# Side-chain swaps in a minibinder against a ChsH2 OB-fold protein

Target, a *Bradyrhizobium* ChsH2 C-terminal OB-fold domain-containing protein: MVRRIALRDDLFVEGPPPRLVCGKCFETGEISYPLRADARDRVEVDGAGTLLNFTRVLRGIPGLNTSFAIGLIKLDAGPVLTAPLVDWENADLRSGARVSMVIGEIKRDASGNVFVGPKFRPAESVGT

Starting binder, 64 residues: GKVTPADKEFLKALGIEESSDEELEIVAKMIAEFFVTYMPDEPPYKGYKVVKDEDGNLRFEKIQ

Backbone model:
């Protein structure tokens, strides 16, 4: 049957709520994503953030079936990162939109295994 | 860094058509970062690979 496999062991932890795996610089306290192989401090951060920019890729990439969107996201925890977007077709994507992380399919292999990782979706509107 | 002709050629192959070099530079960086982070072991995409230049900026390079 289809297996659900973490794309990388060092990107996220399952929830609830799911969290991003980041590095923390012990000298400055700065938090960075993704965790580098030589990182000394590991922290888990919440995936809430703000969309700074995005682009739509309209022609397929091997391992991806259809067009998709990539966002540049400022996490509330501090780091700026690039990640795939989900649920963007039904949302008003714009700079400044609030987004939250989910774990979802990034790619499949030839055997049908599903590799999952961090993706971002529009956060629900508060009070409306 | 500045968007290169190779970056522009690759972005066109993906169907990305921005009107300015400034916009294309932002998009090229986002897409290069996506590949490095999420698909580092995948085959070259549309005949390109991601490389790092002397200043540490991610660029696309045509495989020939």
């Amino acid at each position: 049957m289809v297996r659900r496999i973490a794309l990388r062991d060092d990107l996220f932890v399952e929830g609830p709520p799911p969290r991003l795996v980041c590095g923390k610089c012990f000298e400055t306290g700065e938090i960075s994503y993704p965790l580098r192989a030589d990182a000394r401090d590991r922290v888990e951060v919440d995936g809430a953030g703000t969309l700074l920019n995005f682009t739509r890729v309209l022609r397929g990439i091997p391992g991806l079936n259809t067009s998709f969107a990539i966002g540049l996201i400022k996490l509330d925890a501090g780091p700026v990162l690039t990640a795939p977007l989900v649920d963007w077709e039904n949302a008003d994507l714009r700079s400044g939109a609030r987004v939250s992380m989910v774990i979802g399919e990034i790619k499949r292999d030839a055997s049908g295994n599903v590799f999952v990782g961090p993706k971002f979706r529009p956060a629900e509107s508060v009070g409306t | 860094g500045k968007v290169t002709p190779a970056d522009k050629e690759f972005l066109k192959a993906l169907g990305i058509e921005e009107s300015s070099d400034e916009e294309l530079e932002i998009v090229a960086k986002m897409i290069a970062e996506f590949f490095v982070t999420y698909m580092p072991d995948e085959p070259p995409y549309k005949g390109y690979k991601v490389v790092k230049d002397e200043d540490g900026n991610l660029r696309f390079e045509k495989i020939q």

The site comprised a strand surface (target T55, V57, F68, I70, T82 and P84) and nearby loops, including L58 to P62. Binder helix 2 lay against the strands through V27, M30, F34 and Y38. Binder L14 formed backbone hydrogen bonds with target L58 and R59, and binder E42 a salt bridge with target K107.

All structures and binding changes here are computational predictions, not experimental observations. Each mutant was made from, and compared with, the running best; swaps always refer to the binder.

## Mutant 1

L14→Q/F34→D/Y38→N/M39→E was predicted to weaken binding greatly. L14 had rested on target V57, F34 on L64, F68, I70 and P84, and Y38 had hydrogen-bonded to target Y33. The mutant could not be placed reliably, probably because polar groups suit this largely nonpolar surface poorly.

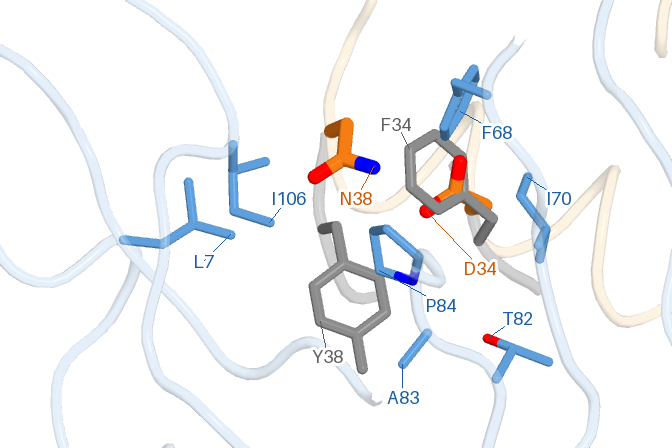
Y38→N and F34→D near target F68, I70 and P84, with old side chains gray, new ones orange and target residues blue. Each close-up shows one of several predicted models, with close polar atoms joined by dashes; a bond that most other predictions lack is treated as absent in the text.

## Mutant 2

E33→Y/F34→G/Y45→L also ranked far worse. E33 had contacted target T82, and Y45, in helix 3, target I61 and P62. No dependable binding geometry emerged. Glycine removes the F34 ring and destabilizes helices, either of which may have contributed.

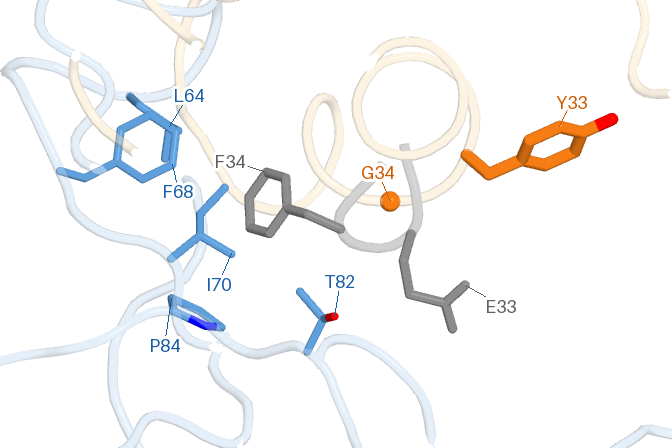
F34→G and E33→Y, overlaid on the earlier pose, near target F68, I70 and T82.

## Mutant 3

I31→A/T37→I/K46→F was predicted to strengthen binding and became the running best. In helix 2, T37 had offered only a backbone hydrogen bond to target R8, whereas isoleucine reached target L11 and P34. F46 lay against target R59, and position 31 remained marginal. Added nonpolar contact plausibly helped, although no swap was tested alone.

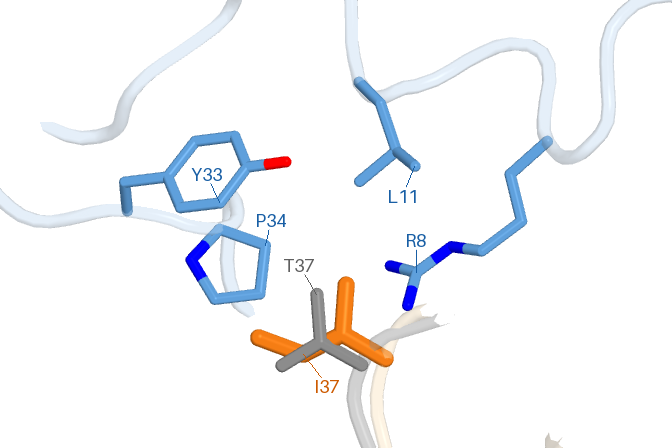
T37→I beside target R8, L11, Y33 and P34.

## Mutant 4

L14→F/F34→R/F35→I/E42→Q gave a much poorer predicted binder, with no reliable placement. Arginine brought charge to the position facing target F68 and I70, while glutamine could not preserve the salt bridge to target K107. L14 and F35, both touching target I61, also changed shape.

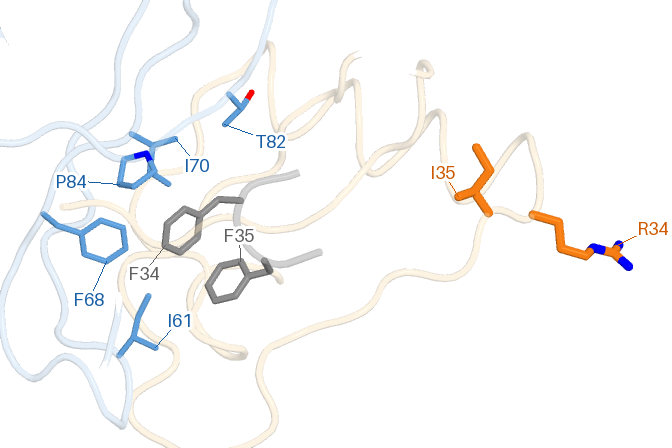
F34→R and F35→I, overlaid on the earlier pose, near target I61, F68 and I70.

## Mutant 5

A13→E/E17→D/V27→S/P44→A ranked better and was carried forward. In helix 2, serine kept valine's contact with target T55 and added a hydrogen bond, suggesting that a small hydroxyl suits this polar partner. The other swapped positions had little or no target contact. Elsewhere, binder M30, M39 and E42 gained contacts with target T55, I106 and I61, respectively.

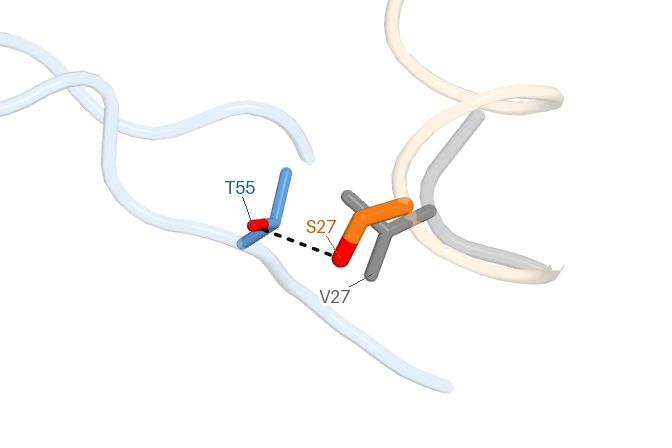
V27→S beside target T55.

## Mutant 6

For T4→N/D7→L/G15→S/I16→G, the predicted effect was strongly negative. Binder positions 4 and 7 made no lasting target contact, and position 15 only grazed the surface. The clearest loss was in the loop after helix 1, where I16 had covered target V57 and glycine had no side chain to do so.

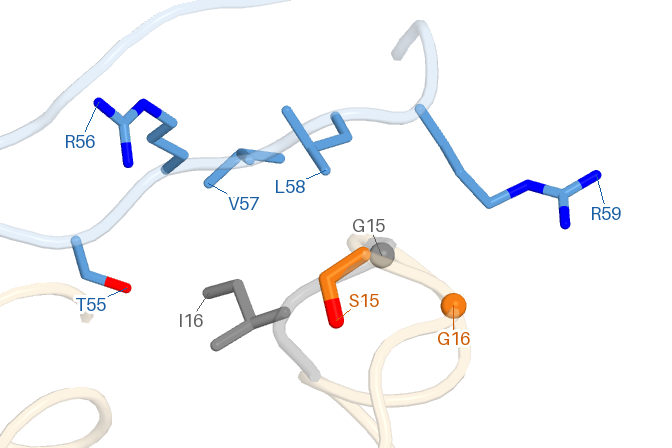
G15→S and I16→G near target R56, V57 and L58.

## Mutant 7

G15→F/E18→D/F34→N was expected to be a far weaker binder. Asparagine retained target I70 but lost F68 and P84, and the shorter D18 lost the hydrogen bond to target T55. Binder L14 also lost its backbone bond to target R59. New contacts, including binder F15 against target T55 and V57, apparently could not compensate.

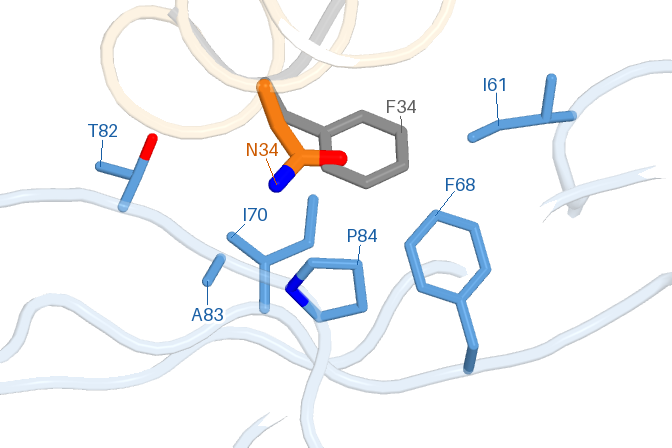
F34→N near target F68, I70 and P84.

## Mutant 8

E13→K/A31→I/I37→T ranked worse. Threonine kept the backbone bond to target R8 but surrendered target L11 and P34, supporting a role for nonpolar bulk at position 37. I31 gained contact with target T55, K13 remained peripheral, and binder Y38 lost target I106.

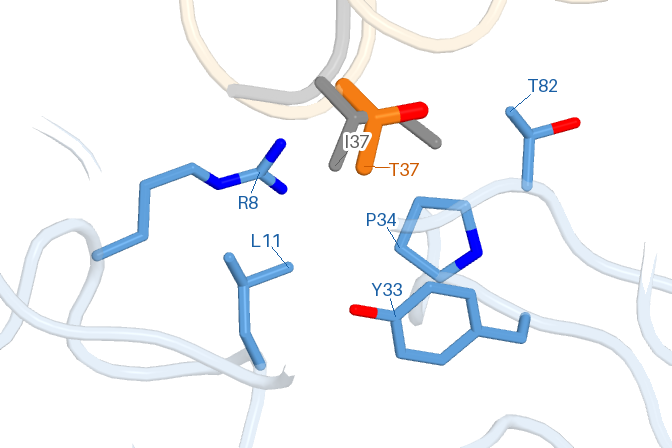
I37→T beside target R8, L11 and P34.

## Mutant 9

The predicted effect of E13→L/E33→P/M39→L/Y48→F was positive, making this the running best. L39, in the loop after helix 2, kept target L64 and K107 but lost I106. P33 largely withdrew from target T82, while binder F34 gained target A83. Positions 13 and 48 had little or no contact. These changes did not clearly explain the improvement.

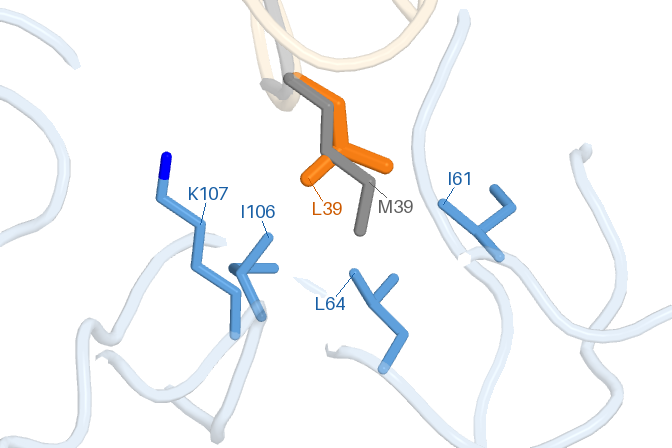
M39→L near target L64, I106 and K107.

## Mutant 10

I16→M/E18→D/S27→V/K29→S was predicted to weaken binding sharply. Neither D18 nor V27 retained its predecessor's hydrogen bond to target T55, a likely cost. M16 still touched target V57, but binder L14 no longer did. Position 29 lost only a faint contact with target T82.

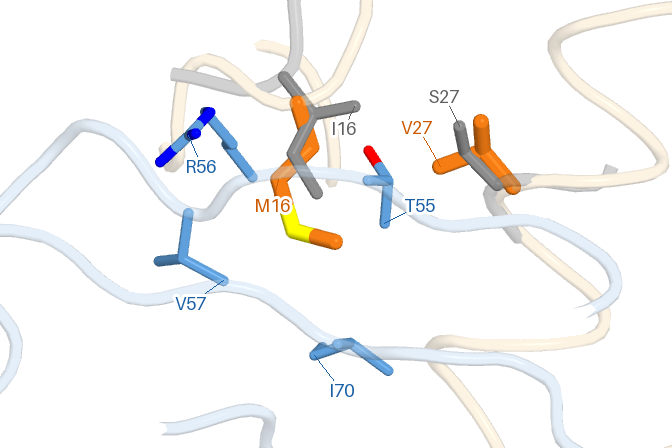
I16→M and S27→V near target T55 and V57.

## Mutant 11

A31→G/F34→M/I37→V/F46→H ranked far worse, and its position on the target was uncertain. Methionine is nonpolar but lacks the flat ring that had met target F68, I70, A83 and P84. Valine shortened the side chain facing target L11, histidine added polarity opposite target I61, and glycine may have loosened helix 2.

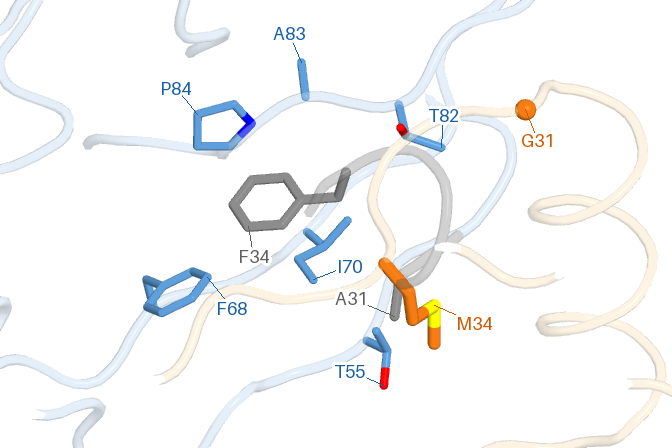
F34→M and A31→G, overlaid on the earlier pose, near target F68, I70 and P84.

## Mutant 12

L14→I/I16→Y/E18→K produced a much poorer predicted binder. I14 retained target V57 but lost I61 and the backbone bonds to L58 and R59, suggesting that leucine's shape mattered. K18 lost the bond to target T55, and binder E42 its salt bridge. Y16 reached both target T55 and V57, apparently without offsetting these losses.

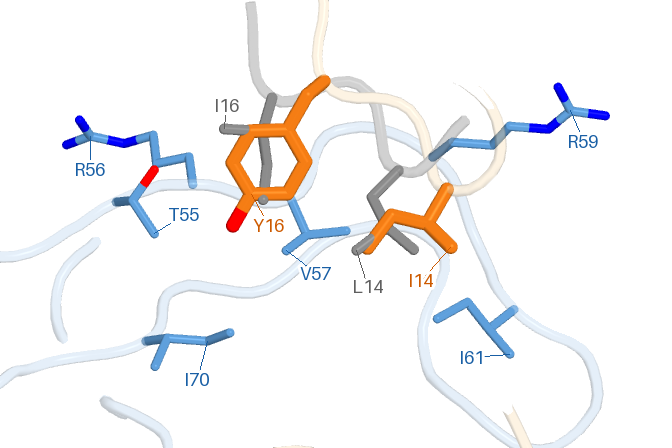
L14→I and I16→Y near target T55, V57, R59 and I61.

## Mutant 13

L13→F/A31→P/E42→R/F46→W had a large negative predicted effect, leaving no trustworthy arrangement of the complex. Arginine put a positive charge where glutamate had paired with target K107, and proline may have distorted helix 2. Tryptophan also enlarged the side chain facing target I61.

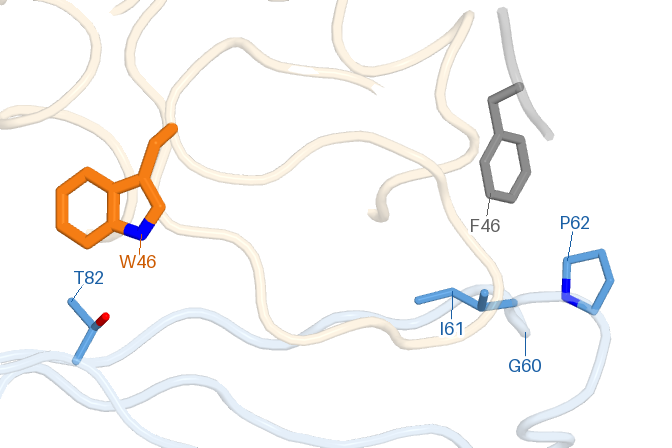
F46→W, overlaid on the earlier pose, near target G60, I61 and P62.

## Mutant 14

E18→R/K29→R/F34→H/L39→K was expected to bind far more weakly. Without a reliable placement, explanations were tentative: histidine is smaller and more polar than the ring that had met target I70 and P84, and lysine could repel target K107. The glutamate bonded to target T55 was also removed.

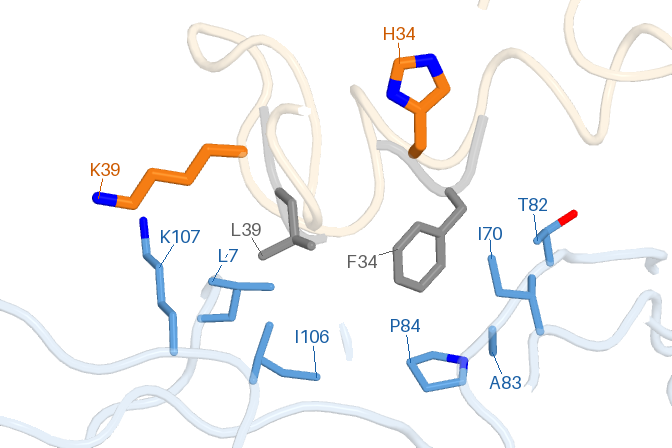
F34→H and L39→K near target I70, P84 and K107.

## Mutant 15

K12→M/F34→M/F35→Y ranked far below the running best and could not be positioned with confidence. K12 had only brushed target R59, so the likelier causes were losing the F34 ring and adding a hydroxyl to the ring against target I61.

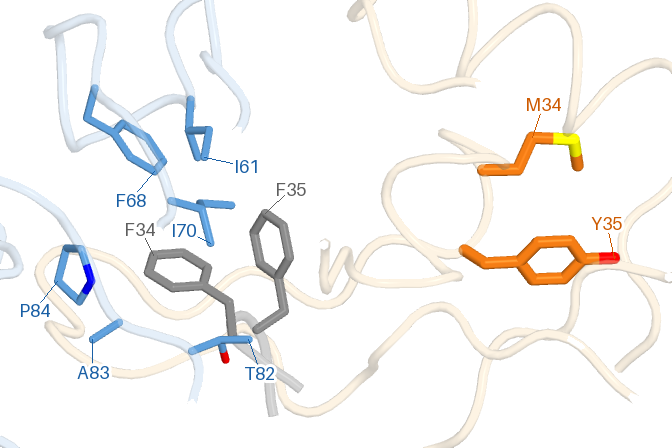
F34→M and F35→Y, overlaid on the earlier pose, near target I61, F68 and I70.

## Mutant 16

F34→H/L39→S/E42→D was predicted to weaken binding substantially, and the binding geometry remained unresolved. Besides the more polar ring at position 34, serine removed the nonpolar bulk facing target L64. Aspartate kept the charge but may have been too short to reach target K107.

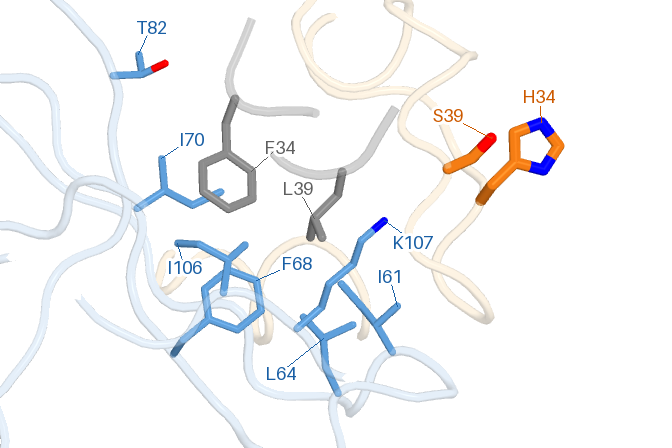
F34→H and L39→S, overlaid on the earlier pose, near target L64, F68 and K107.

## Mutant 17

I16→L/E18→K/F34→V/L39→A was a far poorer predicted binder, with no dependable placement. Valine and alanine are nonpolar but probably too small to cover target F68, I70 and L64 as F34 and L39 had. Lysine also replaced the hydrogen-bond partner of target T55.

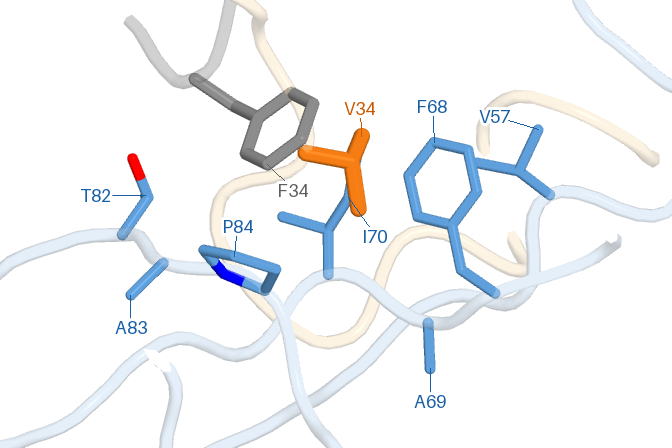
F34→V, overlaid on the earlier pose, near target F68, I70 and P84.

## The final design and the target's preferences

Mutant 9, which included the swaps from mutants 3 and 5 apart from a further change at position 13, was the best overall. It ranked far better than the start, and its interface was predicted with confidence.

Final binder: GKVTPADKEFLKLLGIDESSDEELEISAKMAAPFFVIYLPDEPAYFGFKVVKDEDGNLRFEKIQ

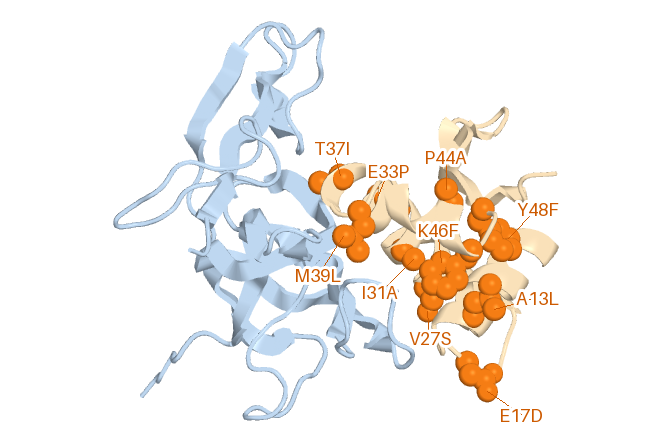
The final complex, with the target pale blue, the binder pale orange and side chains differing from the start as orange spheres.

The predictions favored a nonpolar face on binder helix 2: F34 against target F68, I70, A83 and P84, flanked by M30 near target L72 and I37 against target L11 and P34. Binder Y38 combined nonpolar contact with a hydrogen bond to target Y33. Every mutant replacing F34 ranked far worse, although each carried other swaps.

Around this core, they favored binder L14 and I16 over target V57, with L14's backbone bonded to target L58 and R59. Binder F35 and F46 supplied rings against target I61, and L39 nonpolar bulk against target L64. The preferred polar groups had specific partners: binder E18 and S27 with target T55, and binder E42 with target K107.

The predictions argued against shrinking or polarizing the core, replacing E18 or E42, placing positive charge opposite target K107, and putting glycine or proline at binder positions 31 or 34 where these were tried, though proline was tolerated at 33. Because swaps always came in groups, each preference remains an inference.